# Antibody Fv variants against ribosomal protein bS6

Target, small ribosomal subunit protein bS6 from Chloroflexota: MLIQPAPRIRPYELMVVLDPDLSPEQLDQTIERIKGVITSNGGQIQEVIPWGRRRFCYPIRKKMEGHYVLMRAEMPAPATASLERTLRITEEVLRHLLVRLDED

Starting Fv, numbered sequentially along each chain: VH: QVQLVQSGAEVKKPGASVKVSCKAFGYNFIKSYMHWVRQAPGQGLEWVGWIIPALDLTNYAQKFQGRVTMTRDTSISTAYMELSRLRSDDTAVYYCARSGGTDPEREIWGQGTMVTVSS VL: DIQMTQSPSSVSASVGDRVTIACRASESVSKNLNWYQQRPGKAPQLLIYAASSLRSGVPSRFSGSGSGTDFTLTINSLQPEDFATYYCQQYRSPTPTFGGGTKLEIK

Here is the predicted structure of the unmutated complex.
């Protein structure tokens, strides 16, 4: 086993749009699961802003609205691939966007 | 250089629609929010809505819900705002702005587009 | 929507003065509060974000403070280029809202 160099920690913003039909308990569980993917991959949650329910211009997976949650986190770059993959296969997540805040 | 260039001034009659364009240069148009903000002559700033170009997701101020449509064409890095059923109190300068609320160092505004609605 | 109330609506001051502008939110916005400067005929420009953080290139005579519902923009030693209109704006909610503005005029 080789000692692995520590990857650089970078600031990110994650927007997730969650299924509007989730119960309050299911919504909380989904948010905590997403936070857990970040933290288990060496990240740290800085802020979670629940933006609430908002309507779409047209249907997404036959839904006309979703729960918007904004998260700010710091994480190593390799963690982003794991996070993106998990979000894509999580049924409760209708859409997501991950943006590196120090990019430009 | 990073900039947003908007379409030219428009004069419209009440009841018509207007579509303002905002072309992005020098940054990743897809991975940013685009906001639209308006300002009536002599008045303050009023947020109209935002679009996330990567997701084609929008959010509009309640006041404009049902009258505004925000779209984009990612192939030409251009955002659009269309406002329908125009009234004289829609007369304003309309700005596009790159910013995701929490992305302060990357915020850039377009030059503004004057839309005049004359009765 | 979160209502943002600015005071005063206008202020008359001289070069070298210290000016304080207040902004109150109808509910807590934590530190998710921006300050903008707008010169006549120009688009607004972000001065301060996160209530107290200066954007790069903003002179140190500008400062912001506050959290929750009450916020202040202070300009120490006013310069001729500071005569403009100032807006606060919350971004705690997905529907950002602006204060009504404070016009800073030369005395």
């Amino acid at each position: 086993m080789l000692i692995q160099p520590a990857p650089r920690i970078r600031p990110y913003e994650l927007m997730v749009v969650l299924d509007p039909d989730l119960s309050p308990e299911q919504l909380d569980q989904t948010i905590e699961r997403i936070k857990g993917v970040i933290t288990s991959n060496g990240g740290q949650i800085q802020e979670v802003i629940p933006w609430g329910r908002r309507r779409f211009c047209y249907p997404i997976r036959k839904k006309m609205e979703g729960h918007y949650v904004l998260m700010r986190a710091e994480m190593p770059a390799p963690a982003t691939a794991s996070l993106e993959r998990t979000l894509r296969i999580t049924e409760e997540v209708l859409r997501h966007l991950l943006v590196r805040l120090d990019e430009d | 250089q990073v900039q947003l260039v908007q379409s030219g001034a428009e004069v419209k009659k009440p009841g018509a629609s207007v579509k303002v364009s905002c072309k992005a240069f020098g940054y990743n148009f897809i991975k940013s929010y685009m906001h639209w903000v308006r300002q009536a002559p002599g008045q303050g700033l009023e947020w109209v809505g935002w679009i996330i170009p990567a997701l084609d997701l929008t959010n509009y101020a309640q006041k404009f819900q049902g009258r505004v449509t925000m779209t984009r064409d990612t192939s030409i890095s251009t955002a659009y705002m269309e406002l329908s059923r125009l009234r004289s109190d829609d007369t304003a300068v309309y700005y596009c702005a790159r910013s995701g609320g929490t992305d302060p160092e990357r915020e850039i505004w377009g030059q503004g587009t004057m839309v005049t609605v004359s009765s | 929507d979160i209502q943002m109330t600015q005071s005063p609506s206008s202020v008359s001051a001289s070069v070298g003065d210290r000016v304080t502008i207040a902004c109150r939110a109808s509910e807590s916005v934590s530190k998710n509060l921006n300050w903008y400067q707008q010169r006549p005929g120009k688009a607004p420009q972000l001065l301060i974000y996160a209530a107290s953080s200066l954007r790069s290139g903003v002179p140190s005579r500008f400062s912001g403070s506050g959290s929750g519902t009450d916020f202040t923009l202070t300009i120490n030693s006013l310069q001729p280029e500071d005569f403009a209109t100032y807006y606060c704006q919350q971004y705690r909610s997905p529907t950002p809202t602006f204060g009504g503005g404070t016009k800073l005029e030369i005395k």

Every structure and effect on binding reported here comes from calculation, with no experiment behind it.

Mutant 1. Heavy-chain L57M leaves predicted binding about the same. Leu57, in CDR-H2, lies against target Phe56, Ile60 and Arg95; methionine keeps Phe56 and Arg95 and trades Ile60 for Tyr68. A flexible hydrophobic side chain of similar size seems to serve equally well. The starting design remains the parent.

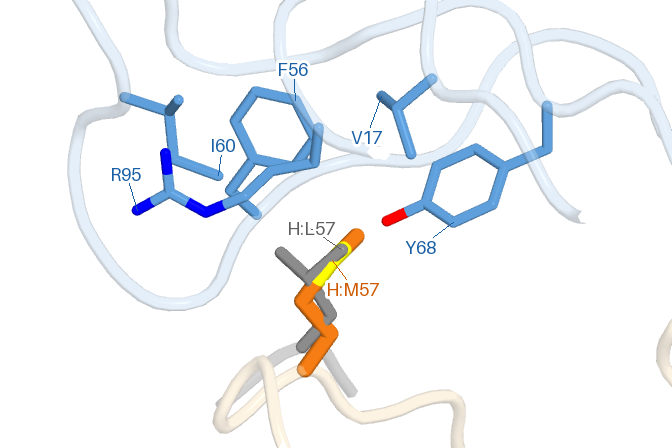
Heavy-chain L57M, with the old side chain gray, the new one orange, and target residues including Phe56, Ile60, Tyr68 and Arg95 blue. In every panel, a dashed line is a polar contact in that particular model; some don't hold up in repeat predictions, and the text doesn't count them.

Mutant 2. Heavy-chain Y33H is disfavored by the calculation. Tyr33, in CDR-H1, rests against target Trp51. The smaller, more polar histidine may be a poorer partner for that ring, but the mutant cannot be placed reliably on the target, so the explanation is tentative. Tyr33 stays.

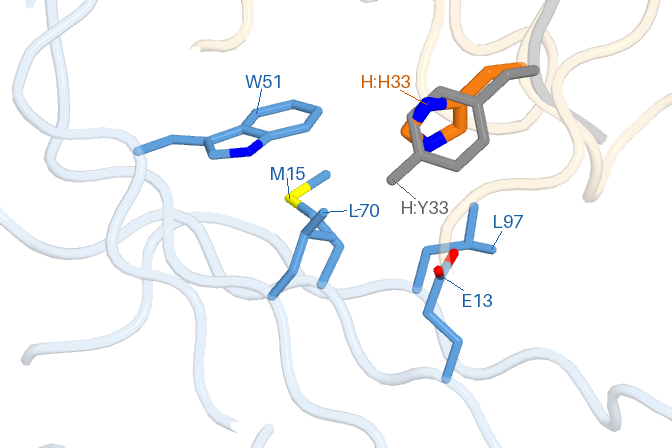
Heavy-chain Y33H with target Glu13, Met15, Trp51 and Leu97.

Mutant 3. Heavy-chain I30L is predicted to improve binding. Ile30, in CDR-H1, has no consistent contact with the target, whereas leucine grazes target Leu97. Neighboring heavy-chain Lys31 also gains a hydrogen bond to the backbone of target Leu98. Moving the side-chain branch away from the backbone may let the loop settle differently. This mutant becomes the parent.

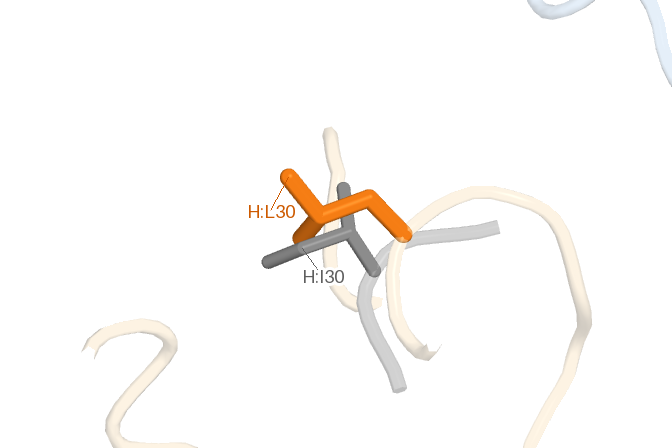
Heavy-chain I30L, with no target residue near enough to draw.

Mutant 4. For light-chain S93T, the predicted effect is neutral. Both serine and threonine only brush target Trp51 from CDR-L3, so the added methyl group appears to find little to do. The parent keeps Ser93.

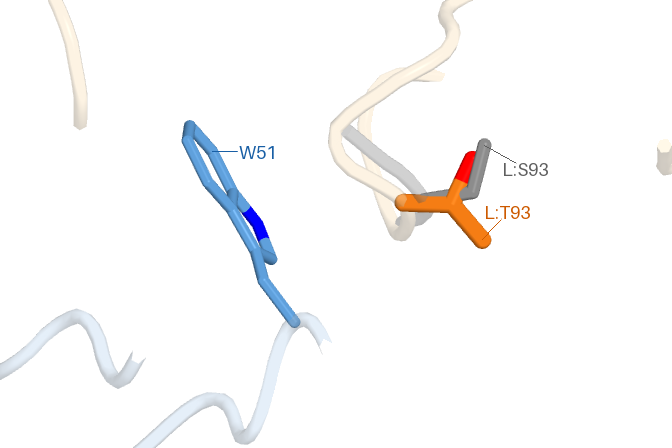
Light-chain S93T beside target Trp51.

Mutant 5. Heavy-chain A54E is strongly favored by the calculation. This CDR-H2 position makes only glancing contact with target Leu97, before and after. Heavy-chain Ile52 now packs against that leucine, while heavy-chain Lys31 loses its hydrogen bond to target Leu98 and heavy-chain Tyr33 leaves target Met15. The glutamate forms no salt bridge with the target, and these contacts do not explain so large a gain. The mutation is carried forward.

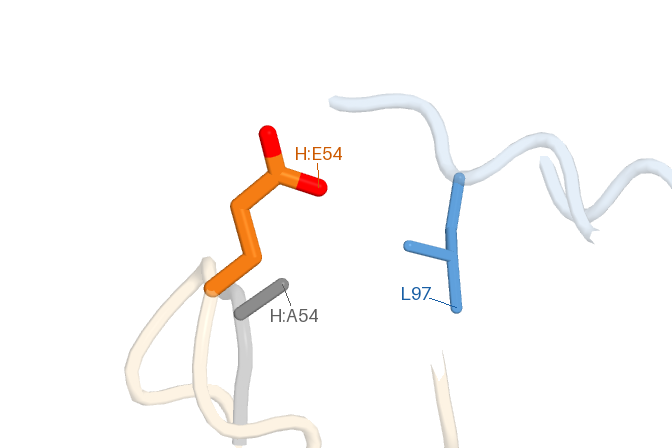
Heavy-chain A54E beside target Leu97.

Mutant 6. Heavy-chain R106K is predicted to impair binding severely. Arg106, in CDR-H3, lies against target Leu101 and forms a salt bridge with Asp104. Lysine touches target Glu103 and Asp104 and hydrogen-bonds to the Glu103 backbone, but makes no salt bridge. Heavy-chain Thr102 also loses its backbone hydrogen bond to target Arg72, although light-chain Arg92 gains a salt bridge with target Glu47. Positive charge alone seems insufficient; arginine's reach and broad guanidinium group probably matter. Arg106 is retained.

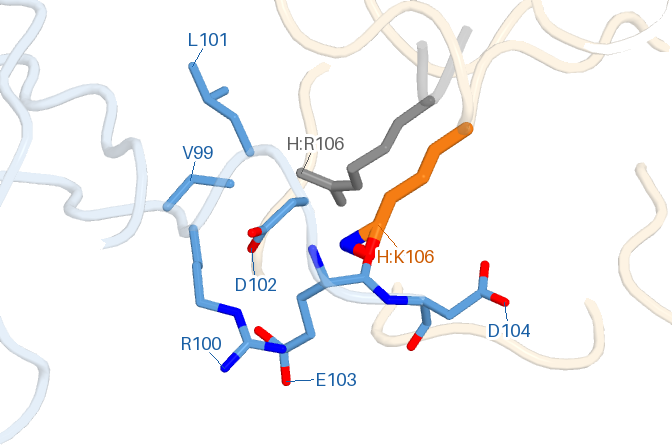
Heavy-chain R106K with the target segment from Val99 to Asp104.

Mutant 7. For heavy-chain L30W, the predicted effect is strongly negative. The light touch on target Leu97 disappears, and tryptophan finds no lasting replacement. Heavy-chain Thr102 loses its hydrogen bond to target Glu13, while heavy-chain Arg106 gains one to the backbone of target Glu103. The bulky ring may disturb the interface indirectly, by shifting how the loops sit. Leu30 stays.

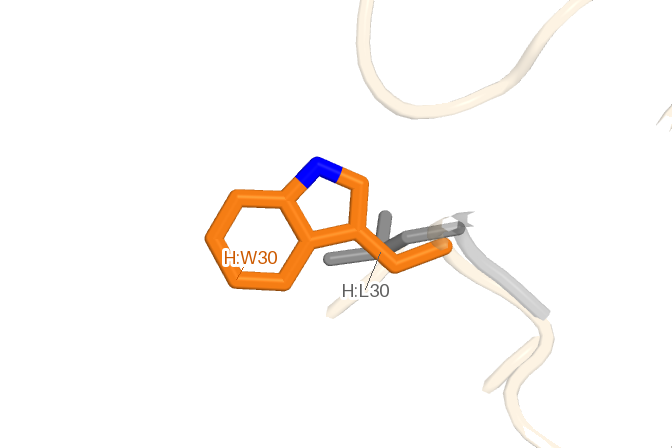
Heavy-chain L30W, with no target residue within drawing range.

Mutant 8. Heavy-chain T102V is disfavored by the calculation. Thr102, in CDR-H3, hydrogen-bonds to target Glu13 and, through its backbone, to Arg72. Valine touches both but makes only a backbone hydrogen bond to Glu13, and light-chain Asn32 loses its bond to target Glu47. Since the two side chains have similar shapes, the missing hydroxyl is the likely cost among these charged residues. The parent is unchanged.

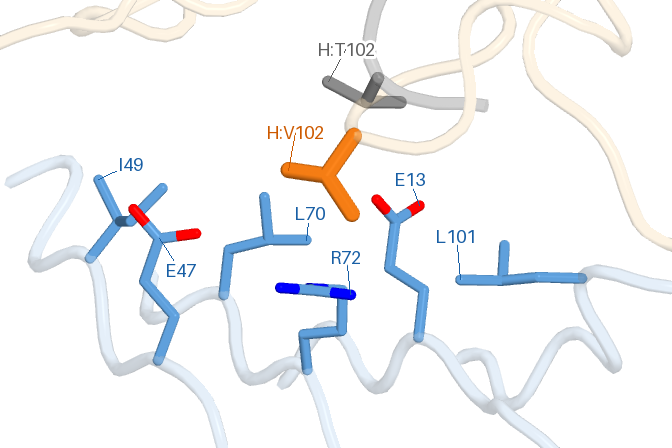
Heavy-chain T102V with target Glu13, Glu47, Leu70 and Arg72.

Mutant 9. Heavy-chain L55S is predicted to impair binding greatly. Leu55, in CDR-H2, sits against target Arg95, whose long side chain offers nonpolar surface as well as charge. Serine is probably too short and polar to cover it, though the modelled complex is too uncertain to show new contacts. Leu55 is kept.

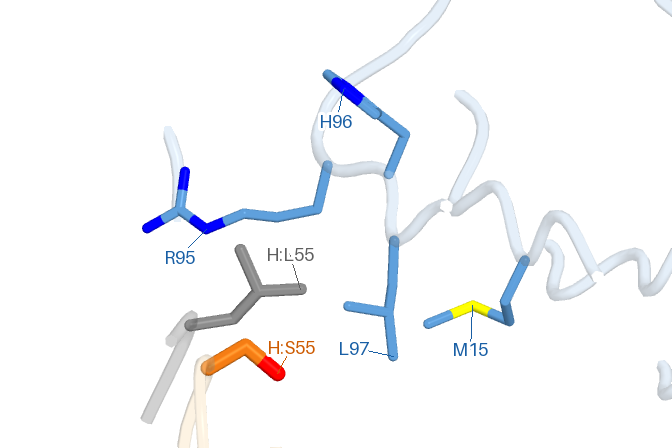
Heavy-chain L55S with target Met15, Arg95, His96 and Leu97.

Mutant 10. Heavy-chain L57F is strongly disfavored by the calculation. In the current parent, Leu57 nestles against target Phe56 and Tyr68; with phenylalanine, no dependable binding arrangement emerges. Given that methionine is tolerated in the starting design, the site may accept an aliphatic chain yet lack room for a rigid ring. Leu57 remains.

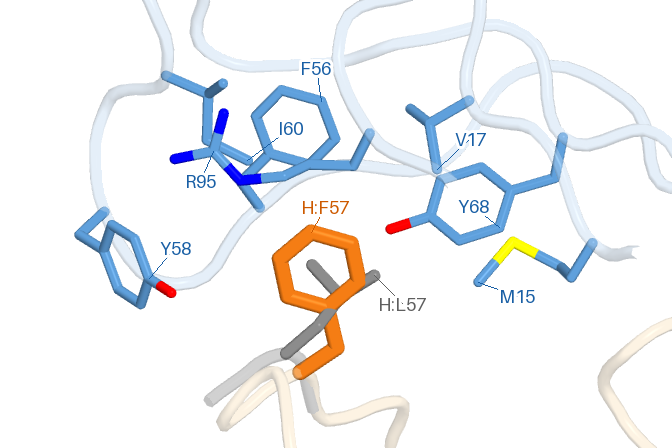
Heavy-chain L57F with target Phe56, Tyr58, Ile60, Tyr68 and Arg95.

Mutant 11. Light-chain Y91P makes little difference to predicted binding. Tyr91, in CDR-L3, only skims target Trp51, and proline has no persistent contact. Heavy-chain Lys31 gains packing with target Leu97 and Val99, and heavy-chain Tyr33 a hydrogen bond to target Glu13. Meanwhile, heavy-chain Ile52 leaves target Leu97, and light-chain Asn32 and Pro94 lose target Glu47 and Trp51, respectively. The changes may roughly cancel, and the mutation is not kept.

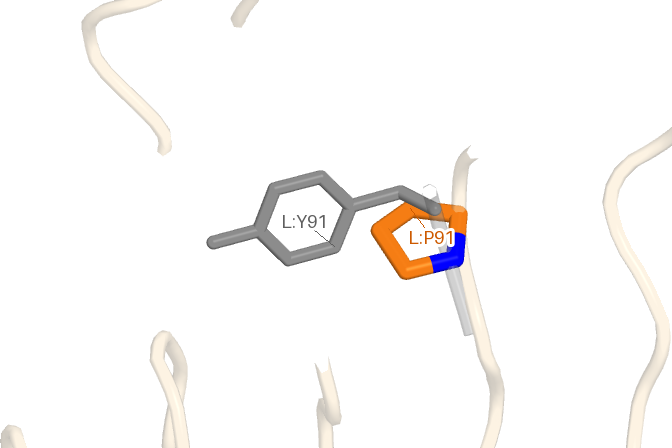
Light-chain Y91P, with the old binder overlaid on the new pose and no target residue near enough to draw.

Mutant 12. Heavy-chain Y33H, now on the parent carrying I30L and A54E, has a strongly negative predicted effect. Histidine contacts target Trp51, as tyrosine does. Heavy-chain Ile52 loses target Leu97, while heavy-chain Lys31 picks up target Leu97 and Val99, and heavy-chain Thr102 adds a backbone hydrogen bond to target Glu13. These exchanges do not clearly explain the drop, but the results in both backgrounds suggest that tyrosine's larger ring matters. Tyr33 stays.

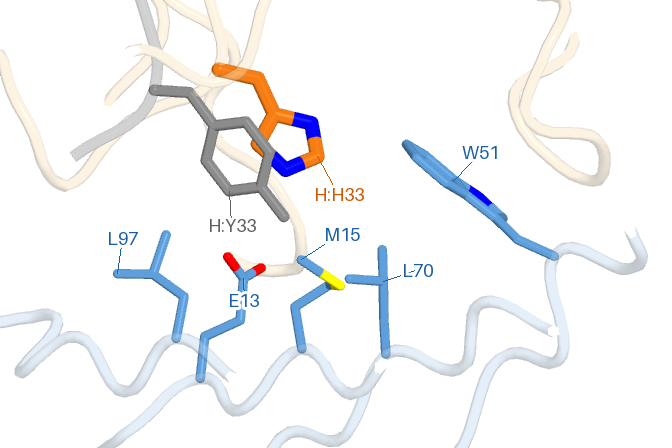
Heavy-chain Y33H with target Glu13, Trp51, Leu70 and Leu97.

Mutant 13. Heavy-chain L55T is heavily disfavored by the calculation. As with serine, the model gives no trustworthy placement on the target. Threonine's extra methyl group apparently cannot replace leucine's longer hydrophobic side chain against target Arg95. The parent keeps Leu55.

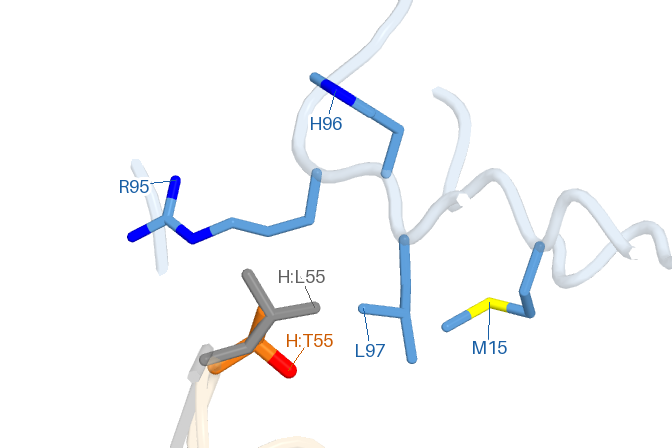
Heavy-chain L55T with target Met15, Arg95, His96 and Leu97.

Mutant 14. Heavy-chain G100R is predicted to improve binding greatly. Gly100, in CDR-H3, makes no stable target contact. Arginine lies along target Leu101 and Glu103, hydrogen-bonds to the backbones of target Arg100 and Glu103, and forms a salt bridge with Glu103. A long, positive side chain plausibly suits this acidic tail. Elsewhere, heavy-chain Val2 meets target Asp104, heavy-chain Lys31 forms a salt bridge with target Glu84, and heavy-chain Tyr33 moves from target Trp51 to Leu97. The gains apparently outweigh losing heavy-chain Arg98's salt bridge with target Asp104 and heavy-chain Thr102's backbone bond to target Arg72. This mutant becomes the parent.

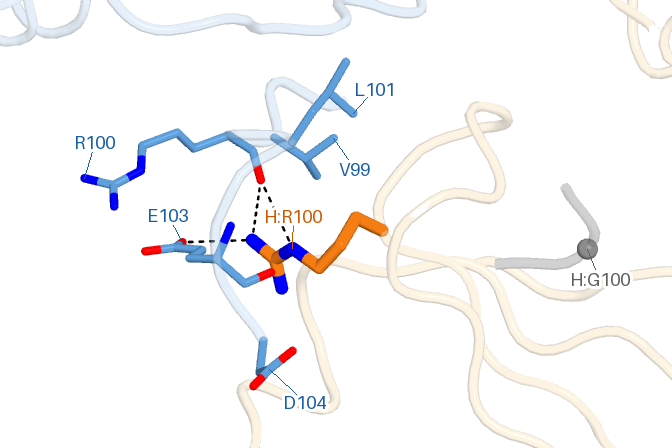
Heavy-chain G100R, with the old binder overlaid on the new pose, beside target Arg100, Leu101, Glu103 and Asp104.

Mutant 15. Heavy-chain D56E is neither favored nor disfavored by the calculation. Asp56, in CDR-H2, rests on target Tyr58 and hydrogen-bonds to it through both side chain and backbone. The longer glutamate holds none of these contacts, which suggests that they contribute little on balance. The parent retains Asp56.

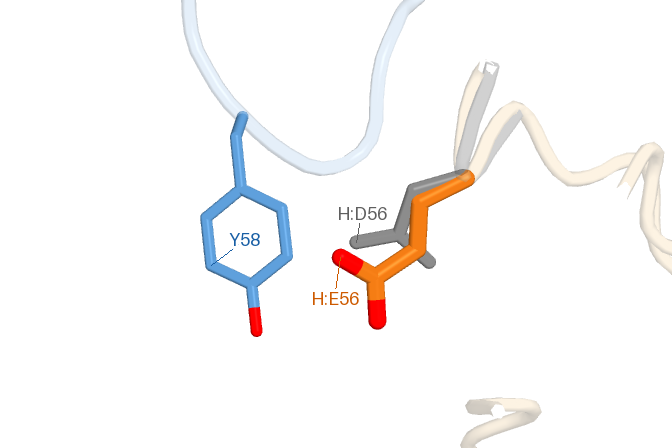
Heavy-chain D56E beside target Tyr58.

Mutant 16. For heavy-chain D103S, the predicted effect is negligible. Asp103, in CDR-H3, lies against target Leu101, whereas serine just brushes target Glu13. Light-chain Arg92 also loses its salt bridge with target Glu47. A negative charge seems dispensable at this binder position, but the mutation is not carried forward.

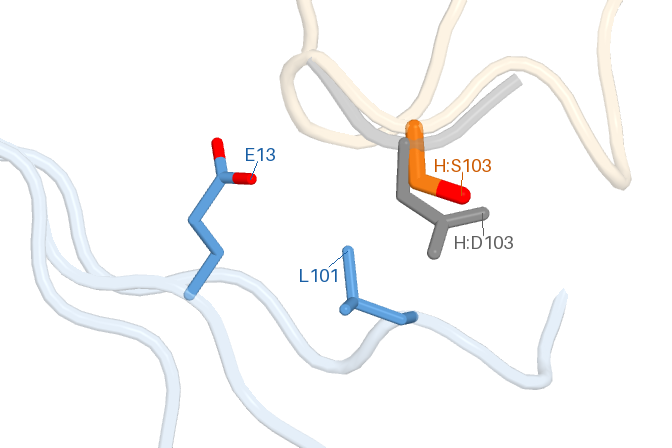
Heavy-chain D103S with target Glu13 and Leu101.

The best design overall is mutant 14, which carries heavy-chain I30L, A54E and G100R. The calculation favors it strongly over the start and models its interface with confidence.

Final Fv: VH: QVQLVQSGAEVKKPGASVKVSCKAFGYNFLKSYMHWVRQAPGQGLEWVGWIIPELDLTNYAQKFQGRVTMTRDTSISTAYMELSRLRSDDTAVYYCARSRGTDPEREIWGQGTMVTVSS VL: DIQMTQSPSSVSASVGDRVTIACRASESVSKNLNWYQQRPGKAPQLLIYAASSLRSGVPSRFSGSGSGTDFTLTINSLQPEDFATYYCQQYRSPTPTFGGGTKLEIK

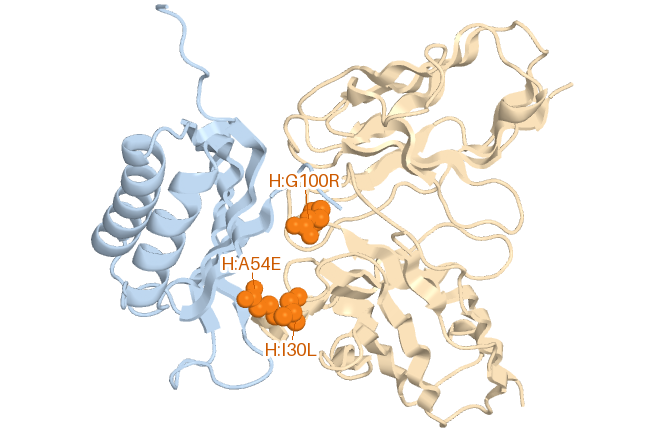
The final complex, with the target pale blue, the binder pale orange and side chains that differ from the start as orange spheres.

Against this target, the predictions favor arginines at heavy-chain positions 100 and 106, engaging the backbone and carboxylates of the target's acidic tail. They favor aliphatic packing from CDR-H2: leucine at 55 against target Arg95, and leucine or methionine at 57 against target Phe56 and Tyr68. They also prefer heavy-chain Tyr33 near target Trp51 and Leu97, and the hydroxyl of heavy-chain Thr102 by target Glu13 and Arg72. Heavy-chain Leu30 and Glu54 are favored too, possibly through indirect effects on the loops.

Heavy-chain positions 56 and 103 and light-chain positions 91 and 93 tolerate the mutations tried, without predicted gain. The changes to avoid, by these predictions, are all in the heavy chain: bulky rings at 30 or 57, histidine at 33, small polar residues at 55, valine at 102 and lysine at 106.